# Side chains at the interface of a ribonuclease HI minibinder

The target, a bacterial ribonuclease HI family protein: MDKTTGAIVRSETDKGWWTLHTDGASQGNPGPAGAGAVLKDPAGVLFAKVSRSLGRATNNEAEYHALILGLEEAHKLAVDRLKIMLDSELVVRQVCGQYRVKNQRLRPLYTRVMDLLQDLEAYDILHIRREQNKEADALASAAASHGSEKGKMRFKKGD

The starting minibinder, 65 residues long: MNYTKFEREMADEMREVLRQELAAGKRFTFEEFIEEDALDYMPPEEVPEFRAVFRKVFDEVMAEQ

A model of the two together, with the target as the first chain:
Amino acid sequence: MDKTTGAIVRSETDKGWWTLHTDGASQGNPGPAGAGAVLKDPAGVLFAKVSRSLGRATNNEAEYHALILGLEEAHKLAVDRLKIMLDSELVVRQVCGQYRVKNQRLRPLYTRVMDLLQDLEAYDILHIRREQNKEADALASAAASHGSEKGKMRFKKGD
Amino acid sequence: MNYTKFEREMADEMREVLRQELAAGKRFTFEEFIEEDALDYMPPEEVPEFRAVFRKVFDEVMAEQ
């Protein structure tokens, strides 16, 4: 640390936290599936909605894909601090280390999530109720109905 | 089939893990699967809460064999 660098030092409580809501949906298990993610900036303003059709996937696979989709978007935007919210208690507990991931189909998805999380300065991951996740759910459900189409919509230009 | 979302998630994971183990040539009774070494992806104190769900899934998968 050196004051001659001119760095602006902010307390950890002053750094802005982005929020990410994710949801995976499938019509069957496995079945036509989709991933949805909603990213808001530290002021709570909607910044991006992203979605992706997954083809056929299980419910748990779709939840992981949605988390990956959202984390990849945050990474592209150089987000440093992220509060992550989803309605999959299984995924939250696996990412927190409370449950082990034995399912060979989920292992690579879990590994990708952990890799993306390592790039963040700080994160928090929370289970929320479905009623609190309606935007992400709508994106995921729509993507499950549209086949292999990828959708993205941004509301602020971050480039 | 009136599982909570969490029960459905756990049932789906057990189903996939059991199928993968069977495809690898492993064989179990239900008790061996959940109590001895195969169901080690959750804390043991939580297993009783899911035992009925796991039993139903186990029976379904084994009937497929």
């Amino acid at each position: 640390m050196d004051k001659t660098t001119g760095a602006i030092v902010r307390s950890e409580t002053d750094k802005g936290w982005w929020t990410l809501h994710t949801d995976g949906a499938s019509q069957g298990n496995p079945g036509p599936a989709g991933a949805g993610a909603v990213l808001k900036d530290p002021a709570g303003v909607l910044f991006a909605k992203v979605s992706r059709s997954l083809g056929r996937a299980t419910n748990n696979e779709a939840e992981y894909h949605a988390l990956i989709l959202g984390l990849e978007e945050a990474h592209k935007l150089a987000v440093d601090r992220l509060k992550i919210m989803l309605d999959s208690e299984l995924v939250v507990r696996q990412v927190c280390g409370q449950y082990r991931v034995k399912n060979q189909r989920l292992r690579p998805l879990y590994t990708r999530v952990m890799d993306l999380l390592q790039d963040l300065e700080a994160y928090d991951i929370l289970h929320i109720r479905r009623e609190q996740n309606k935007e992400a759910d709508a994106l995921a459900s729509a993507a499950a109905s549209h086949g292999s189409e990828k959708g993205k919509m941004r509301f602020k230009k971050g480039d | 089939m009136n599982y909570t979302k969490f029960e459905r998630e756990m049932a789906d994971e057990m189903r996939e893990v059991l199928r993968q183990e069977l495809a690898a040539g492993k064989r179990f009774t239900f008790e061996e699967f959940i109590e001895e070494d195969a169901l080690d992806y959750m804390p043991p104190e939580e297993v009783p809460e899911f035992r009925a769900v796991f039993r139903k899934v186990f029976d379904e998968v084994m009937a497929e064999q």

The binder's first helix lay across target residues Asn60, Ser88, Glu89 and Leu90 and reached to Asn103. Its second helix and the following loop met the target's Tyr99, Arg100 and Lys102. Structures and outcomes alike were computed, not measured in an assay. Each step was compared with the reference, meaning the best design up to that point.

## The edge beside target Arg93

In step 1, with glycine in place of Ala38 and serine in place of Glu46, the binder's predicted hold was essentially unchanged. Position 38 had no steady target contact in either form. Glu46 had formed a salt bridge with target Arg93 and both hydrogen-bonded to and rested against Tyr99, whereas serine only grazed that ring. Those contacts appeared dispensable, and neither change was kept.

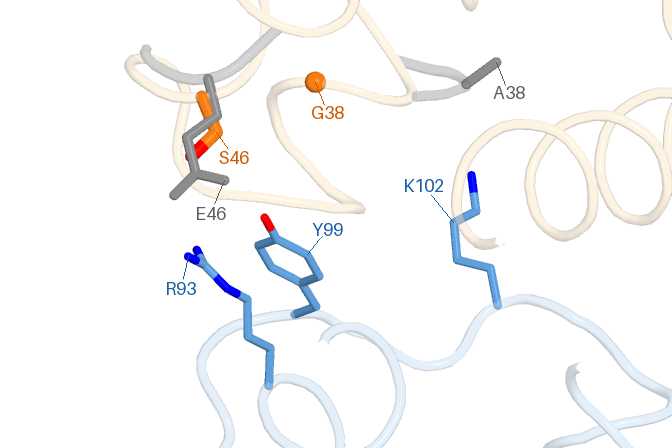
Serine in place of Glu46 and glycine in place of Ala38, with old side chains gray, new ones orange, and target Arg93, Tyr99 and Lys102 blue. Only one of the repeated predictions is pictured each time, with dashes for its possible hydrogen bonds; the description keeps to bonds found in a majority of the models.

## Along the first helix

Step 2 put proline in place of Arg15 and serine in place of Ala38, and the variant was predicted to bind far less strongly than the reference. Neither position engaged the target before or after, but binder Gln20 lost its hydrogen bond to target Asn103. Proline lacks the backbone hydrogen that a helix needs, so it may have distorted the first helix, although it was not tested alone.

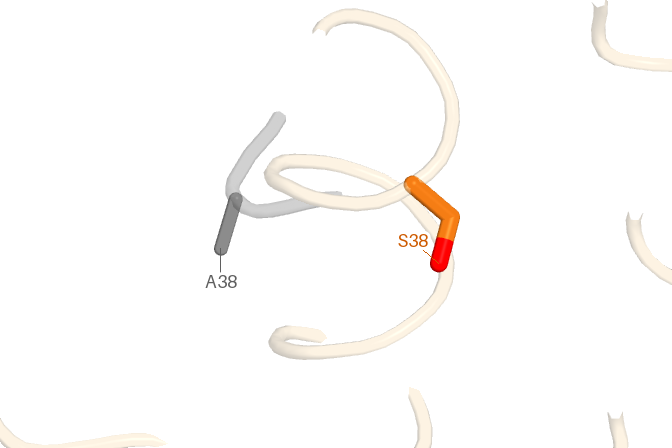
Serine in place of Ala38, with the reference binder laid onto the variant's pose and no target residue near enough to draw.

Given arginine in place of Glu9 and glutamine in place of Glu21 in step 3, the model expected greatly diminished binding. Glu9 had nestled against target Asn60, Ser88 and Leu90, hydrogen-bonding to Ser88 and the backbone of Glu89 and Leu90, while Glu21 had only brushed target Lys102. The variant could not be placed reliably, leaving its contacts unknown. A carboxylate suits backbone amides at the start of a helix, so losing Glu9 was the likelier cause.

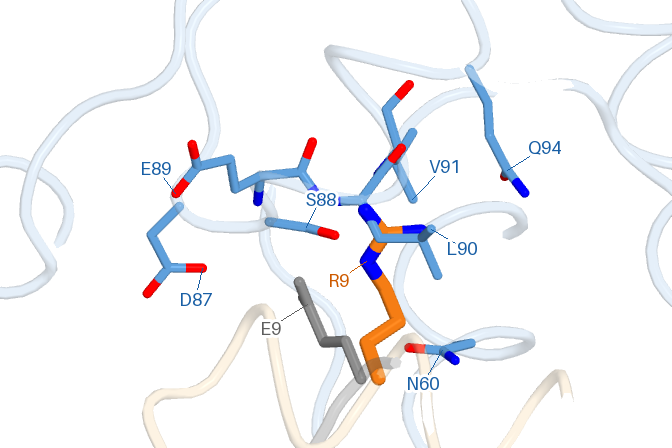
Arginine in place of Glu9, laid onto the reference pose near target Asn60, Ser88, Glu89 and Leu90.

## Around target Tyr99

Following step 4, glutamine in place of Pro43, the modelled complex showed improved binding. Proline had rested against target Tyr99, and glutamine found no steady partner. Elsewhere, binder Glu21 and Glu36 gained bonds to target Lys102 and binder Tyr41 settled against Tyr99, although other hydrogen bonds were lost. A more flexible loop may have allowed this rearrangement. The variant became the reference.

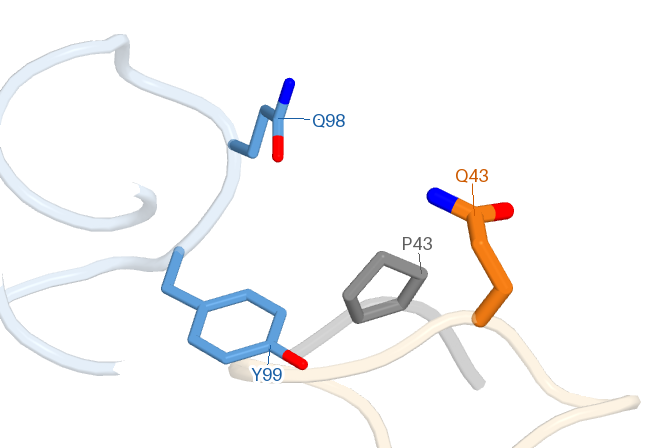
Glutamine in place of Pro43, beside target Gln98 and Tyr99.

Step 5 placed tyrosine at Lys5 and isoleucine in place of Phe6, and predicted affinity came out far behind the reference. Lysine's salt bridge to target Glu63 and contact with Asp87 gave way to glancing touches. Phe6 had spanned target Glu89, Arg93 and Tyr99, while isoleucine reached Glu89 and Leu90. The smaller, branched side chain probably covered this surface poorly, though either change could have contributed.

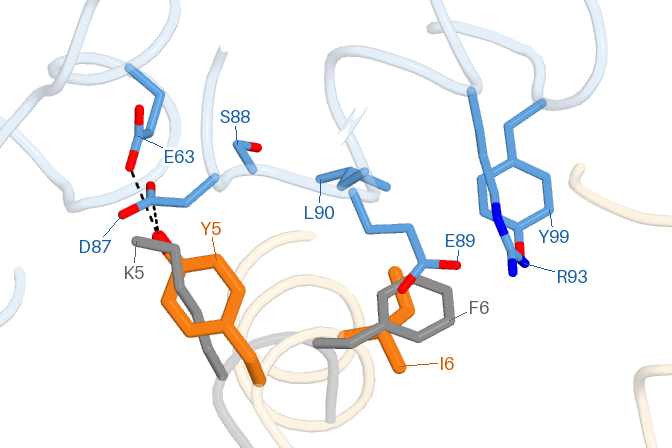
Tyrosine in place of Lys5 and isoleucine in place of Phe6, with target Glu63, Asp87, Glu89, Leu90, Arg93 and Tyr99.

## Facing target Lys102 and Asn103

With phenylalanine in place of Val17 and tyrosine in place of Met42 in step 6, the computed hold loosened sharply. Valine had fitted against target Lys102 and Asn103, but phenylalanine met only Lys102, and binder Glu21 and Glu36 lost their bonds to that lysine. Position 42 still lay against target Tyr99. One or both rings may have been too bulky.

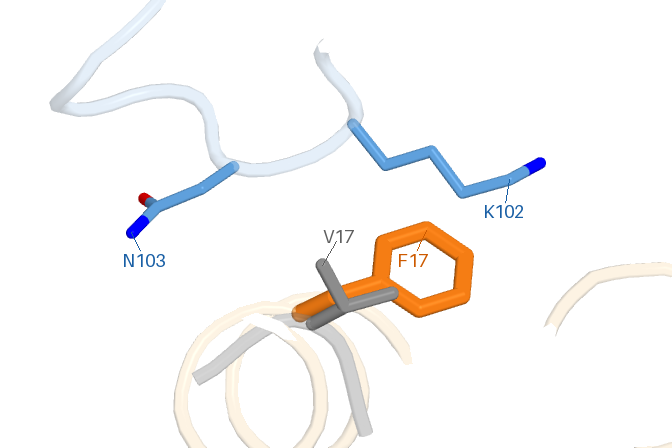
Phenylalanine in place of Val17, beside target Lys102 and Asn103.

The step 7 variant, with histidine in place of Glu13, was predicted to bind less strongly than the reference. Glutamate had touched target Leu90 and hydrogen-bonded to Gln94 and Asn103. Histidine kept the Gln94 bond but left Leu90, lying against Lys102 and Asn103 and bonding to their backbone. Other binder contacts with Lys102 were reshuffled too. An acid may be better suited to the edge of this positively charged target loop.

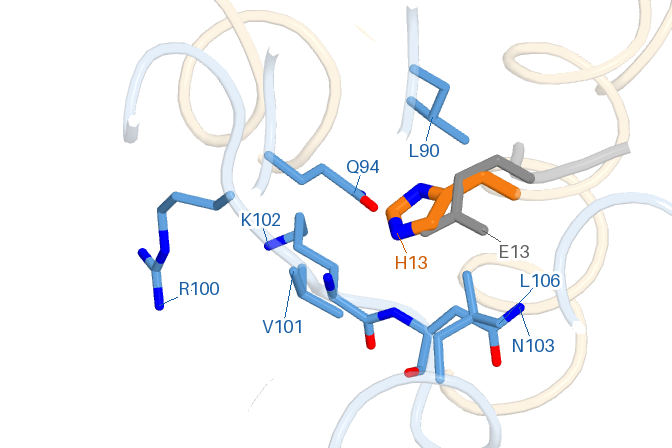
Histidine in place of Glu13, among target Leu90, Gln94, Lys102 and Asn103.

Given isoleucine in place of Met10 and aspartate in place of Glu13 in step 8, the model expected improved binding. Isoleucine only skimmed target Tyr99, where methionine had made fuller contact. Aspartate preserved the contacts with target Leu90, Gln94 and Asn103. A shorter acid might make the same bonds while giving up less freedom of movement, but the contacts did not explain the gain. Both changes were carried forward.

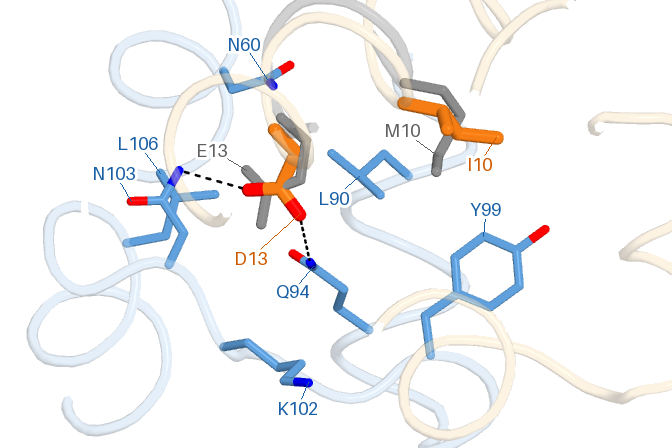
Aspartate in place of Glu13 and isoleucine in place of Met10, with target Leu90, Gln94, Tyr99 and Asn103.

## The first helix and the residues around the binder's loop

Following step 9, asparagine in place of Lys5 and proline in place of Gln43, the complex showed better predicted binding. Position 5 gave up target Glu63 and Asp87 for a faint touch on Arg130, and the restored proline again met target Tyr99. Since removing proline had helped in step 4, either asparagine supplied the gain or proline's value depended on the surrounding sequence. This variant became the reference.

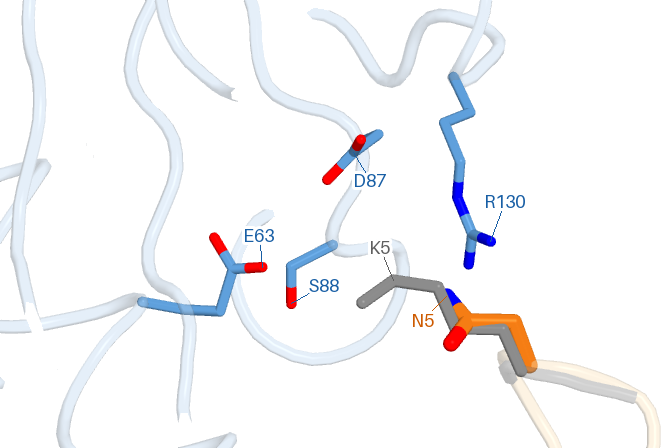
Asparagine in place of Lys5, near target Glu63, Asp87, Ser88 and Arg130.

With isoleucine in place of Tyr41 in step 10, computed affinity came out about even with the reference. Isoleucine lost the contact with target Tyr99 but retained Lys102 and the backbone-to-backbone hydrogen bond with Arg100. That bond needs no particular side chain, which may explain the tolerance. Tyr41 stayed.

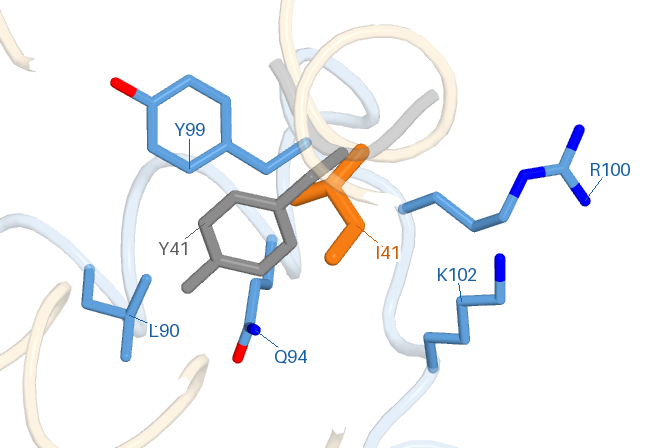
Isoleucine in place of Tyr41, beside target Tyr99, Arg100 and Lys102.

In step 11, with leucine in place of Asn5 and proline in place of Asp12, the predicted grip became far looser. Leucine reached target Glu89, but proline lost aspartate's hydrogen bond to target Asn29, and binder Phe6 came away from target Glu89, Leu90 and Arg93. As in step 2, a proline within the first helix was a plausible but unproven cause.

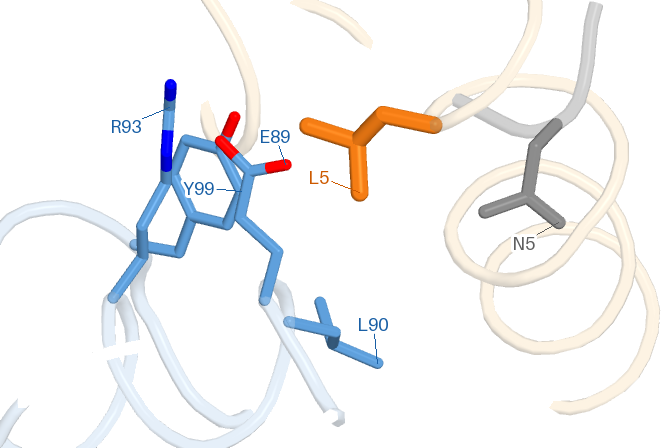
Leucine in place of Asn5, with the reference binder laid onto the variant's pose near target Glu89, Leu90, Arg93 and Tyr99.

Step 12 put aspartate in place of Thr4 and methionine in place of Leu39, giving a variant expected to bind about as strongly as the reference. Neither position made a lasting target contact in either form, consistent with that result, although binder Glu46 no longer rested against target Tyr99. Neither change was kept.

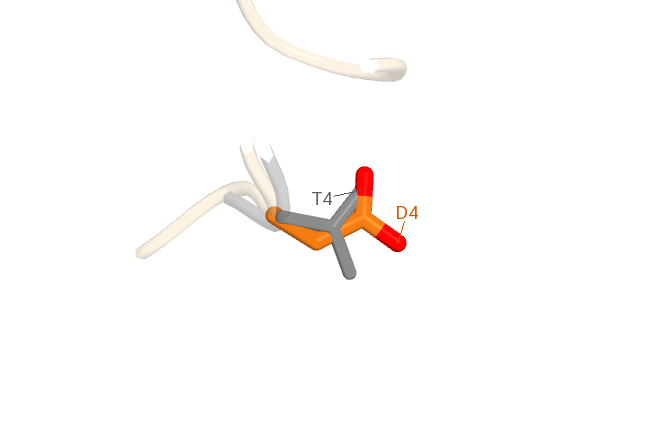
Aspartate in place of Thr4, with no target residue near enough to draw.

## Across target Arg93, Tyr99 and Arg100

Given phenylalanine in place of Met42 and leucine in place of Pro43 in step 13, the model expected much weaker binding. Both original loop residues had leaned on target Tyr99. Phenylalanine made no steady contact, leucine just reached target Gln98, and binder Ile10 also left Tyr99. The loss probably reflected a poorer fit around that ring.

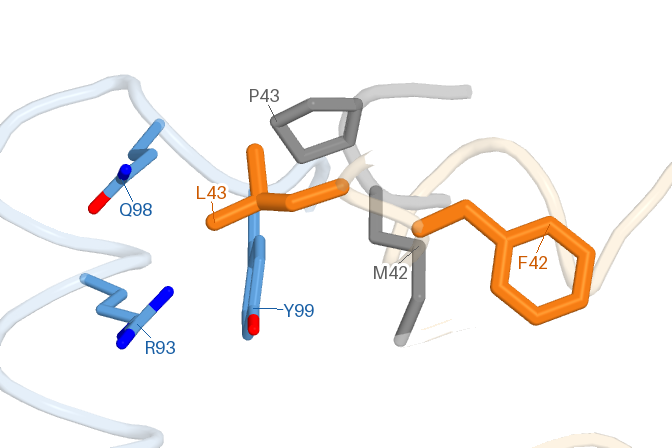
Phenylalanine in place of Met42 and leucine in place of Pro43, with target Arg93, Gln98 and Tyr99.

Following step 14, tryptophan in place of Tyr41 and tyrosine in place of Met42, the modelled complex showed severely impaired binding. Tryptophan left target Tyr99 and added contacts with Arg100, while position 42 stayed against Tyr99. Binder Asp13 lost its bond to target Gln94, and binder Asp37 its close fit against target Lys102. Both losses had been tolerated in step 10, so they explained little. The common thread with steps 6 and 13 was an aromatic residue at position 42.

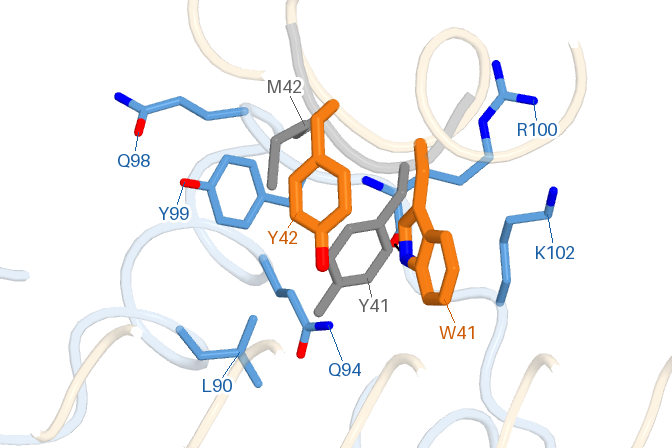
Tryptophan in place of Tyr41 and tyrosine in place of Met42, near target Gln94, Tyr99, Arg100 and Lys102.

For step 15, isoleucine in place of Glu36 and arginine in place of Glu46, predicted affinity came out roughly level with the reference. Position 36 only grazed target Lys102 either way. Arginine kept a hydrogen bond to target Tyr99 but replaced the salt bridge to Arg93 with neighboring positive charges. As in step 1, that bridge seemed to matter little. The reference stood.

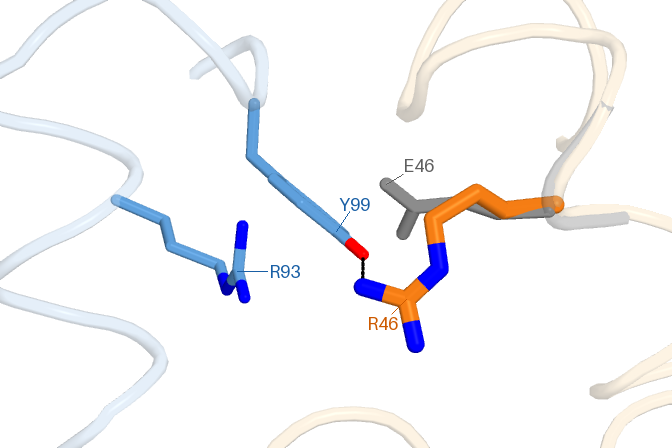
Arginine in place of Glu46, beside target Arg93 and Tyr99.

With threonine in place of Ile10 and leucine in place of Asp40 in step 16, the binder's predicted hold loosened. Isoleucine had sat against target Tyr99 in the reference, whereas threonine only brushed it and Leu90. Leucine could not replace aspartate's salt bridges to target Arg100 and Lys102. Either the lost nonpolar contact or the lost charge pairing could have been responsible.

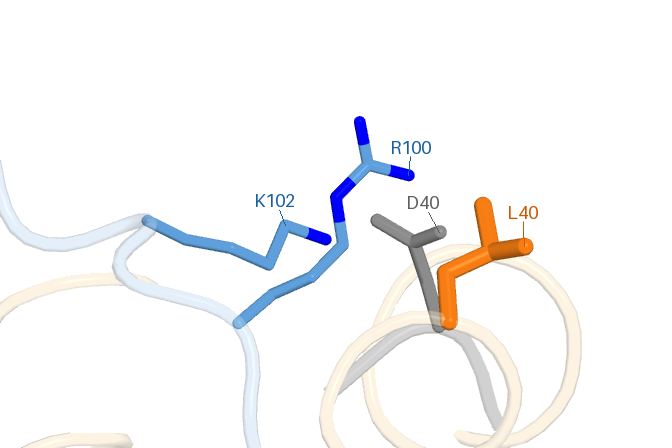
Leucine in place of Asp40, beside target Arg100 and Lys102.

## The interface as a whole

The best design came from step 9 and was predicted to bind far better than the start. It carried asparagine in place of Lys5, isoleucine in place of Met10 and aspartate in place of Glu13, with Pro43 restored.

Its sequence: MNYTNFEREIADDMREVLRQELAAGKRFTFEEFIEEDALDYMPPEEVPEFRAVFRKVFDEVMAEQ

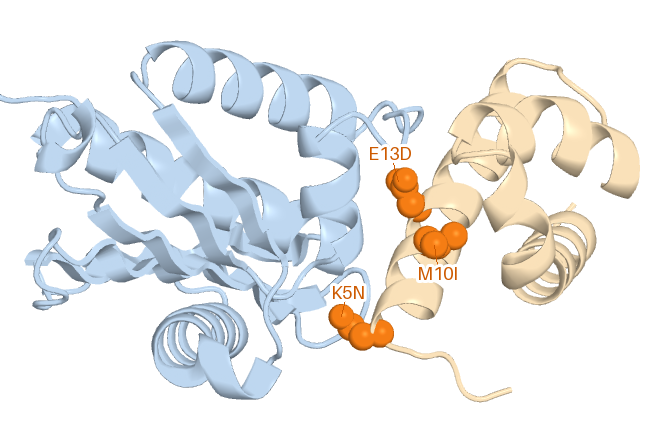
The whole final complex, with the target pale blue, the binder pale orange and side chains that differ from the start as orange spheres.

The predictions favored an unbroken first helix presenting an aromatic Phe6 to target Glu89, Leu90, Arg93 and Tyr99, and an acidic Glu9 to target Ser88 and the adjoining backbone. Farther along, they favored an acid at binder position 13 facing target Gln94 and Asn103, and a compact Val17. Nonpolar binder residues Ile10, Met42 and Pro43 gathered around target Tyr99, while binder Asp40 paired with target Arg100 and Lys102. Binder positions 4, 36, 39, 41 and 46 each tolerated a substitution.

The predictions disfavored proline within the first helix, arginine at position 9, histidine at 13, aromatic rings at 17 or 42, and the combination of a polar residue at 10 with a nonpolar one at 40. Of these, only histidine was tested alone, so the other cautions remained inferences from paired changes.